Interviewer: The starting design is a nanobody against a DUF2000 family protein from Providencia huaxiensis.

The target sequence is: MIFNPAEHRCAIVVNQDLSNGLVMNAASVIGVSLGNKVNNIVGEDLNSTDNINYPGVIYVPLPILKSPEQYIKEIEVAALKVNEIYVIPFRVC

The starting binder is: QVQLQESGGGLVQPGGSLRLSCAASGSTSSILLEGWYRQPPGKQREWVATILYNGLPAYADSVKGRFAISRDNAKNTVYLQMNDLKPEDTAVYYCNAQSAYSESWGQGTQVTVSS

This is the structural model for those sequences.
Amino acid sequence: MIFNPAEHRCAIVVNQDLSNGLVMNAASVIGVSLGNKVNNIVGEDLNSTDNINYPGVIYVPLPILKSPEQYIKEIEVAALKVNEIYVIPFRVC
Amino acid sequence: QVQLQESGGGLVQPGGSLRLSCAASGSTSSILLEGWYRQPPGKQREWVATILYNGLPAYADSVKGRFAISRDNAKNTVYLQMNDLKPEDTAVYYCNAQSAYSESWGQGTQVTVSS
Repeated sequence: MIFNPAEHRCAIVVNQDLSNGLVMNAASVIGVSLGNKVNNIVGEDLNSTDNINYPGVIYVPLPILKSPEQYIKEIEVAALKVNEIYVIPFRVC
Repeated sequence: QVQLQESGGGLVQPGGSLRLSCAASGSTSSILLEGWYRQPPGKQREWVATILYNGLPAYADSVKGRFAISRDNAKNTVYLQMNDLKPEDTAVYYCNAQSAYSESWGQGTQVTVSS
């Protein structure tokens, strides 16, 4: 998939009952997959005046939203049926 | 900041219908996720329905098929259409909105289903 900021938005939806540590882990894992699977979502590298290169990061907002687990389960199924929605499911054991 | 105001609650007979409204004001373009929760008398607050900014909804099992959540983006208002109401639907209904940086709750609106 190629990300187009004029046409696409992204968000991470997590189970509202997770502890903060589990939320941070889930968001991090999903973010790694997002950066690997979605083209054009990571910005260009930055070069400092003293020739230090800083790798690019995501250049659009990536909000982390909390919801009931049942919402997540239902939206995963519904979104997989819609070709316009790219879904990265992640399950914390 | 987003402020939320619920309306549309009231007294209704079993089998009746109500439509709740949640009007949002303030930084409303930042809202990404909205939902309805309810607190029955003497019980903990429970989830009812949620809608994502792209319009995808989901519902608690106890209300599925009877309730419908929708959003009017032009009015910054989320609705909960409540049909075939039962006495166990009696509760204070709260709306919730989340942005990237904050979460807001309304003050609540009372729904009473009684014969």

How does it sit on the target?

Designer: Every structure and outcome here is computed, not measured. Numbering is sequential along each chain and follows no antibody scheme.

The binder gathers around Y71, on a target helix. Its L33, W47, T50 and A58 lie against that tyrosine, while the backbones of its L52 and L56 hydrogen bond to it. Nearby, binder L32 rests on target P63 and L65, binder Y53 on target R9 and A11, and binder Q98 bonds to the backbone of target K66. The framework adds polar links, including a salt bridge from its K64 to target E74.

Interviewer: Tell me plainly whether the binder mutations L52M and A58N, together, help or harm.

Designer: They harm predicted binding severely. In the parent, meaning the best design so far, both CDR2 residues meet target Y71, and A58 also touches target E74. The candidate has no reliable pose. A larger, polar asparagine may fit poorly at 58, but neither mutation can be blamed alone. The starting design remains the parent.

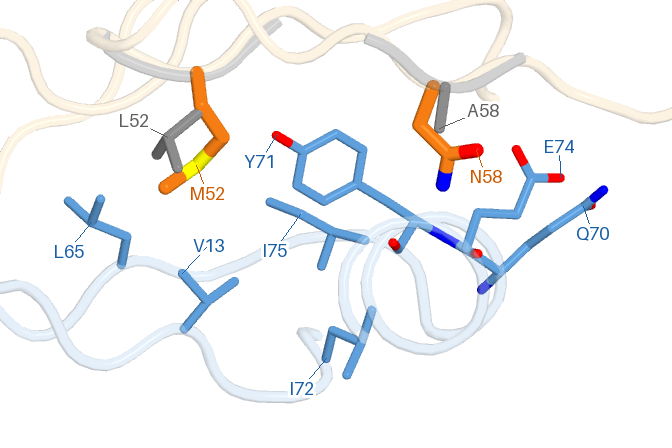
L52M and A58N laid onto the parent's pose near target Y71 and E74, with old side chains gray, new ones orange and target residues blue. Each close-up shows one of several predicted models, with close polar atoms joined by dashes; the discussion ignores those that don't recur across predictions.

Interviewer: If the parent acquires L56G, which way does binding move?

Designer: Downward, the prediction says. L56, in CDR2, bonds to target Y71 through its backbone. Glycine could in principle do the same, yet the candidate cannot be placed with confidence. Perhaps the added flexibility unsettles the loop. Leucine stays.

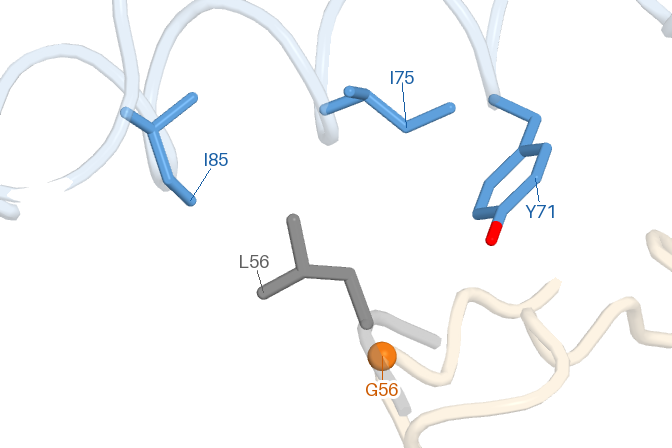
L56G beside target Y71, I75 and I85.

Interviewer: Consider T50L with Y53W. Does the pair raise, lower or preserve binding?

Designer: It raises predicted binding. In CDR2, leucine at 50 keeps threonine's contact with target Y71 and also reaches S67. Tryptophan at 53 still covers target R9 and A11 and adds C10. The larger nonpolar surfaces probably fill the interface better, though the credit belongs to the pair. This candidate becomes the parent.

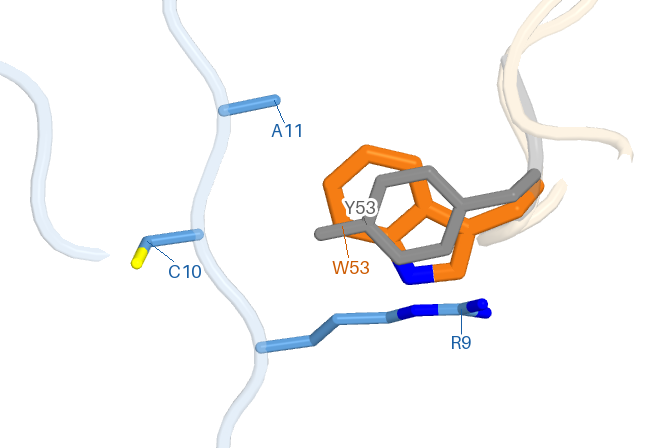
Y53W beside target R9, C10 and A11.

Interviewer: How should L50E rank against that parent?

Designer: Below it in predicted binding. Glutamate still lies against target Y71 and turns the contact with S67 into a hydrogen bond. That bond probably cannot repay the cost of taking a charged group out of water. L50 is kept.

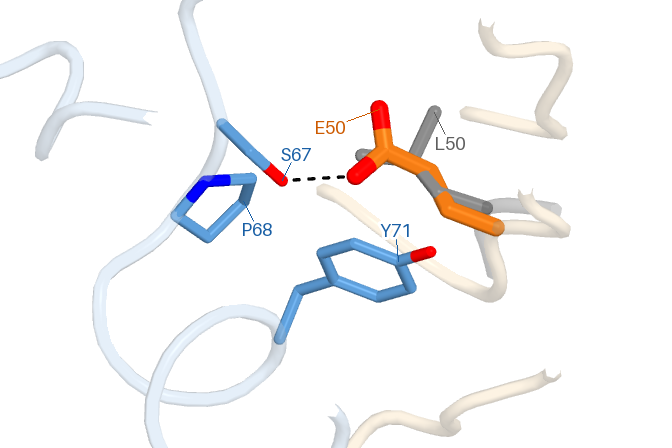
L50E beside target S67, P68 and Y71.

Interviewer: Can you tell me whether A58L damages the interface or not?

Designer: It does, and binding is expected to suffer badly. The alanine's methyl group sits against Y71 and E74 on the target helix, and with leucine no dependable pose emerges. Since the candidate carrying asparagine here also fares badly, I infer that there is little spare room. A58 stays.

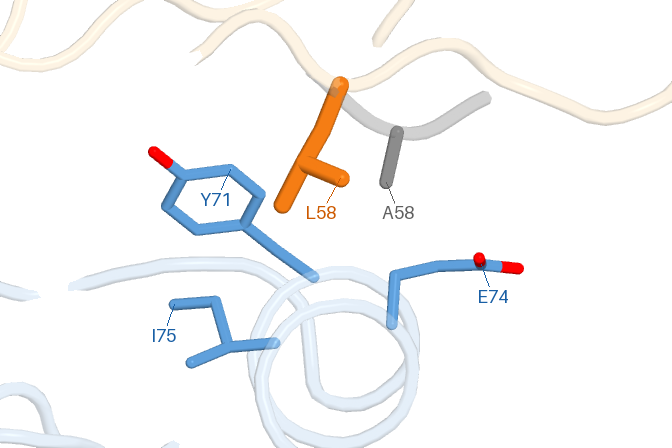
A58L beside target Y71, E74 and I75.

Interviewer: Does L56T with Q98F help or harm?

Designer: It does great harm to modelled binding. In the parent, L56 bonds to target Y71 and touches A79, while Q98, in CDR3, bonds to the backbone of target K66. Threonine offers less nonpolar reach, and a phenylalanine side chain cannot make glutamine's hydrogen bond. Either could matter, but the candidate's placement is too uncertain to tell. Both are dropped.

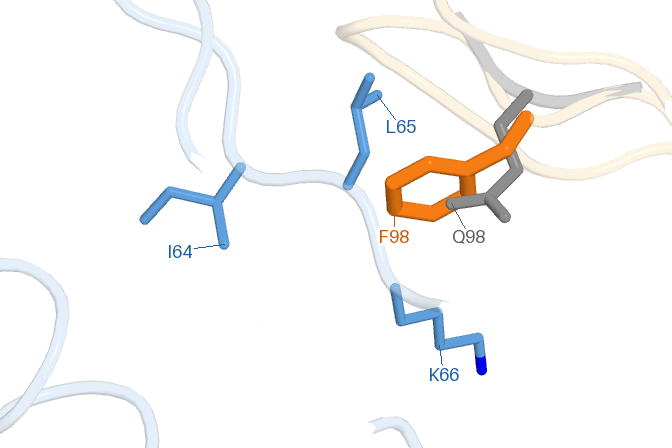
Q98F laid onto the parent's pose near target I64, L65 and K66.

Interviewer: Suppose the parent takes on L33F. Where does binding go?

Designer: Sharply downward, by prediction. L33, in CDR1, nestles against target L65 and Y71, whereas the candidate finds no convincing pose. Phenylalanine is hydrophobic too, so its broad, rigid ring may simply be a poor fit for the space. L33 remains.

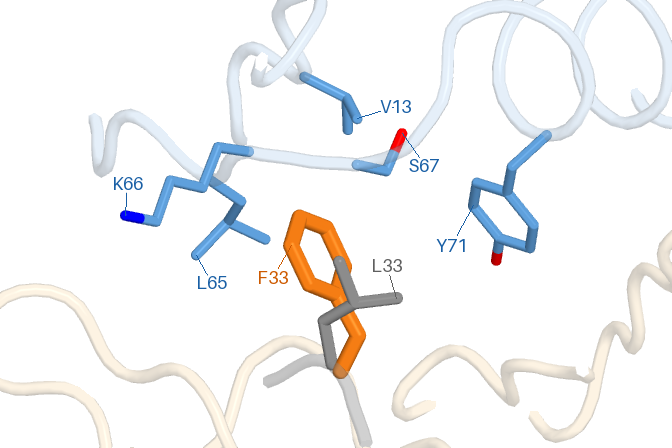
L33F laid onto the parent's pose near target L65 and Y71.

Interviewer: Consider L32F with L50M. Is binding raised, lowered or preserved?

Designer: Predicted binding is preserved. Phenylalanine at 32, in CDR1, keeps target P63 and L65 and adds R9. Methionine at 50 keeps target S67 and Y71 and adds P68. Elsewhere, binder I31 gains a backbone hydrogen bond to target R9 and binder Q98 meets target L65, while binder A100 loses target P63. The extra contacts bring no clear benefit, so the parent is unchanged.

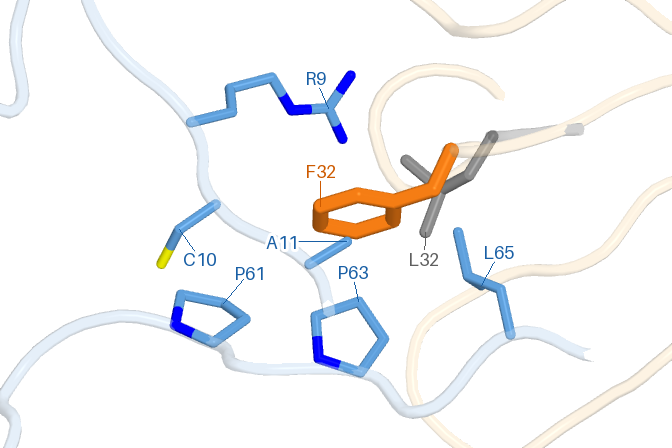
L32F beside target R9, P63 and L65.

Interviewer: Where does L32I rank against the parent?

Designer: Below it in computed binding. Isoleucine touches target P63 and L65 just as leucine does, so the contacts don't explain the drop. The mutation is not carried forward.

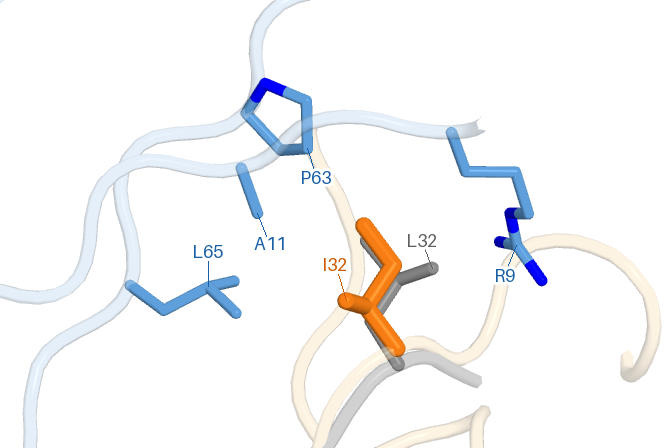
L32I beside target R9, A11, P63 and L65.

Interviewer: Would L50N damage the interface or not?

Designer: Yes, predicted binding suffers. Like glutamate, asparagine stays against target Y71 and forms a hydrogen bond to S67, which leucine only touches. Asparagine is neutral, which suggests that polarity is unwelcome here even without a charge. Leucine stays.

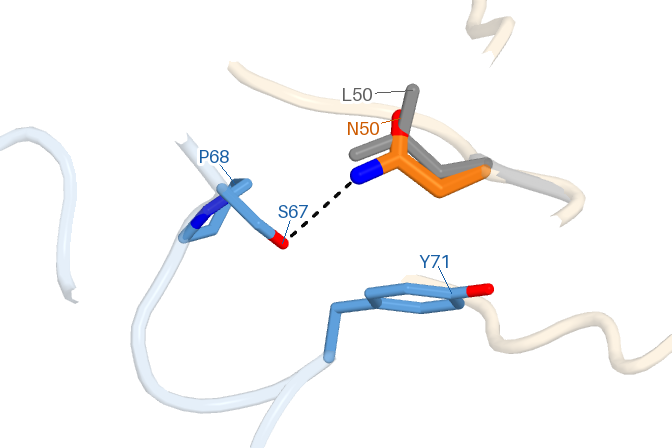
L50N beside target S67, P68 and Y71.

Interviewer: Plainly, does L50T with W53L help or harm?

Designer: It harms expected binding greatly. The parent's L50 covers target S67 and Y71, and its W53 covers target R9, C10 and A11, but the candidate has no trustworthy pose. The starting design does dock with threonine at 50, so I suspect that losing the aromatic ring at 53 matters. Neither mutation is kept.

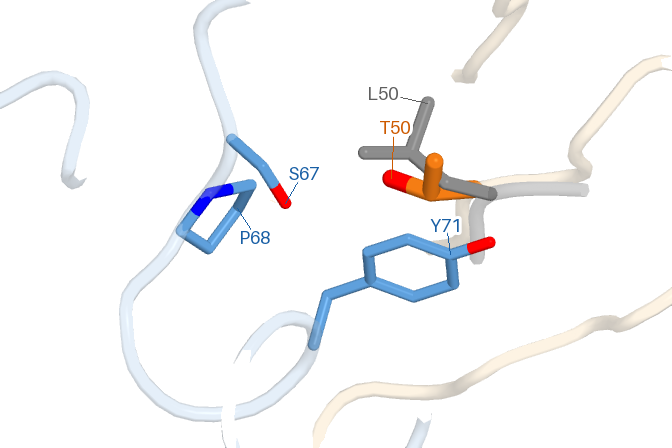
L50T beside target S67, P68 and Y71.

Interviewer: If the parent acquires L33P, which direction does binding take?

Designer: Steeply downward in the prediction. Leucine's fit against target L65 and Y71 gives way to an uncertain pose. Proline has less reach, restricts the backbone and lacks an amide hydrogen. Taken with L33F, this suggests that the site is particular about shape, and L33 is retained.

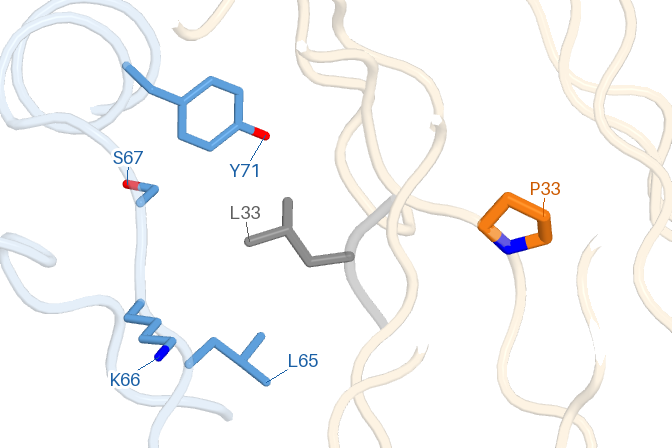
L33P laid onto the parent's pose near target L65, K66, S67 and Y71.

Interviewer: Consider P57L. Does it raise, lower or preserve binding?

Designer: It raises predicted binding by a large margin. P57, in CDR2, only grazes target Y71, and leucine only brushes Y71 and I75, so direct contact hardly explains the gain. Removing proline's constraint may let the neighbouring binder residues L56 and A58 settle better on the helix. This candidate is the new parent.

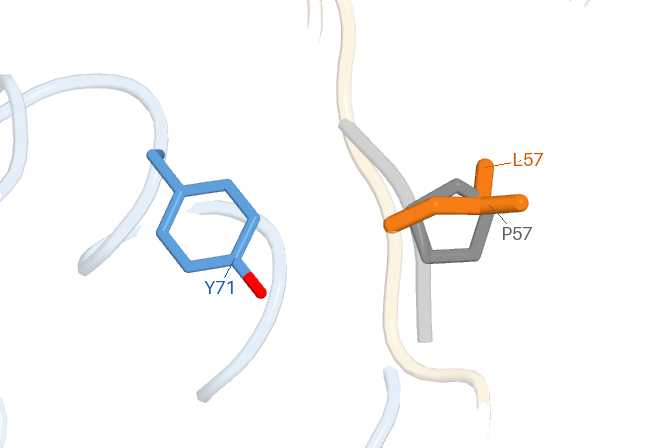
P57L beside target Y71.

Interviewer: How should L32D rank against that parent?

Designer: Above it in modelled binding. Aspartate keeps leucine's contacts with target P63 and L65 and adds a salt bridge to R9. The backbone of binder I31 also gains a hydrogen bond to that arginine. The same backbone bond appears in the L32F and L50M candidate without a net gain, so the charge pairing is the likelier explanation. D32 joins the parent.

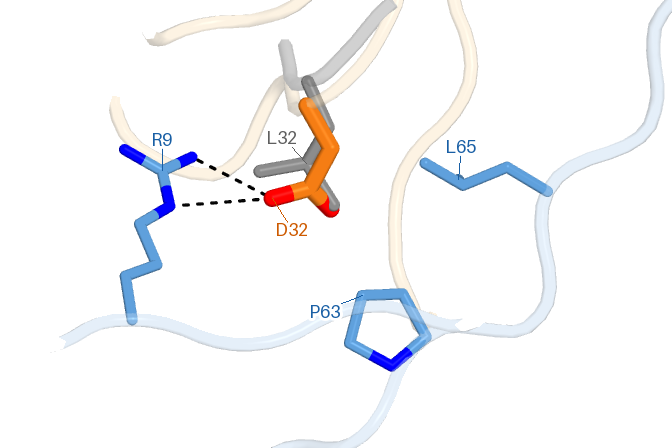
L32D beside target R9, P63 and L65.

Interviewer: Can you say whether L50F with L52E damages the interface or not?

Designer: It does, with binding predicted to weaken. Phenylalanine at 50 adds target P68 to S67 and Y71. Glutamate at 52 lies against target Y71 and hydrogen bonds to it, where leucine bonds through its backbone. Binder L56 gains contact with target A79 and I85 but loses its bond to Y71, and binder W53 loses target C10. CDR2 seems to shift unfavorably, though neither mutation is isolated as the cause. Both are left out.

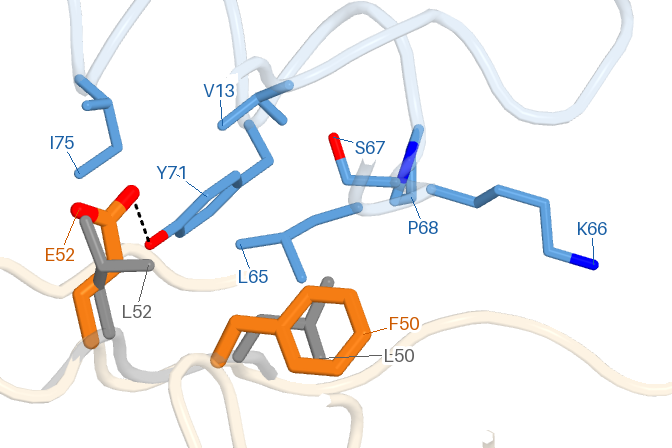
L50F and L52E near target S67, P68, Y71 and I75.

Interviewer: Does L50F with L56F help or harm?

Designer: Neither, really, as predicted binding stays about level. F50 again adds target P68. F56 keeps the backbone bond to target Y71 and the contact with I75, and spreads onto A78, A79 and I85. Binder D61 also no longer sits close to the like charge of target E74. Both rings appear to fit, but without a clear advantage, so the parent stands.

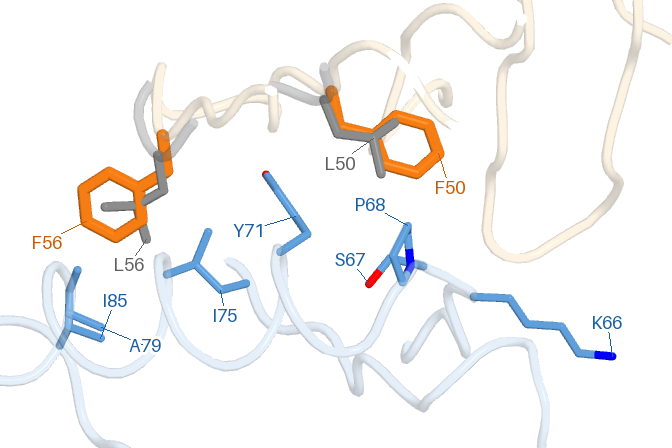
L56F and L50F near target S67, P68, Y71, I75, A79 and I85.

Interviewer: Which design comes out best overall?

Designer: The one carrying L32D, T50L, Y53W and P57L. Its predicted binding is far better than the starting design's, and its interface is modelled with confidence.

Its sequence is: QVQLQESGGGLVQPGGSLRLSCAASGSTSSIDLEGWYRQPPGKQREWVALILWNGLLAYADSVKGRFAISRDNAKNTVYLQMNDLKPEDTAVYYCNAQSAYSESWGQGTQVTVSS

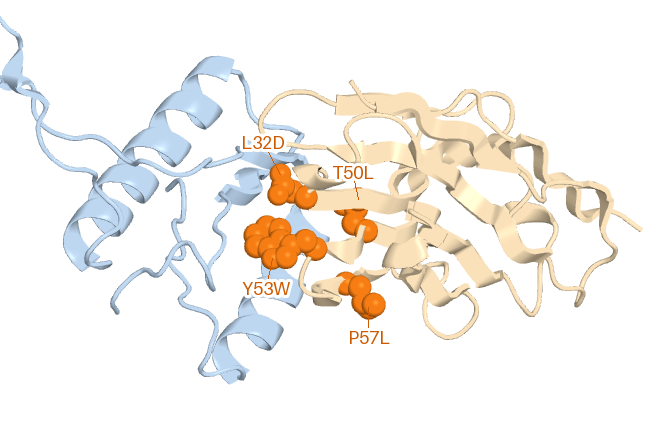
The whole final complex, with the target pale blue, the binder pale orange and the side chains that differ from the start as orange spheres.

Interviewer: What does this target want from a binder?

Designer: The predictions favor a snug, mostly nonpolar surround for target Y71. On the binder, that means leucine at 33, a small alanine at 58 and a hydrophobic residue at 50, with the backbone bonds from 52 and 56 intact. Leucine suits 50, and methionine and phenylalanine are each tolerated in one pairing. Toward target R9, the predictions favor aspartate at binder position 32 and a large aromatic at 53. At 57, they strongly prefer leucine to proline. The binder's Y37, W47, Y59, D61, K64 and Q98 supply further contacts, though none is varied alone.

They argue against polar side chains at binder position 50, even ones that gain a hydrogen bond, and against bulk at 58, phenylalanine or proline at 33, glycine at 56 and isoleucine at 32. Added contacts alone are an unreliable guide to better predicted binding.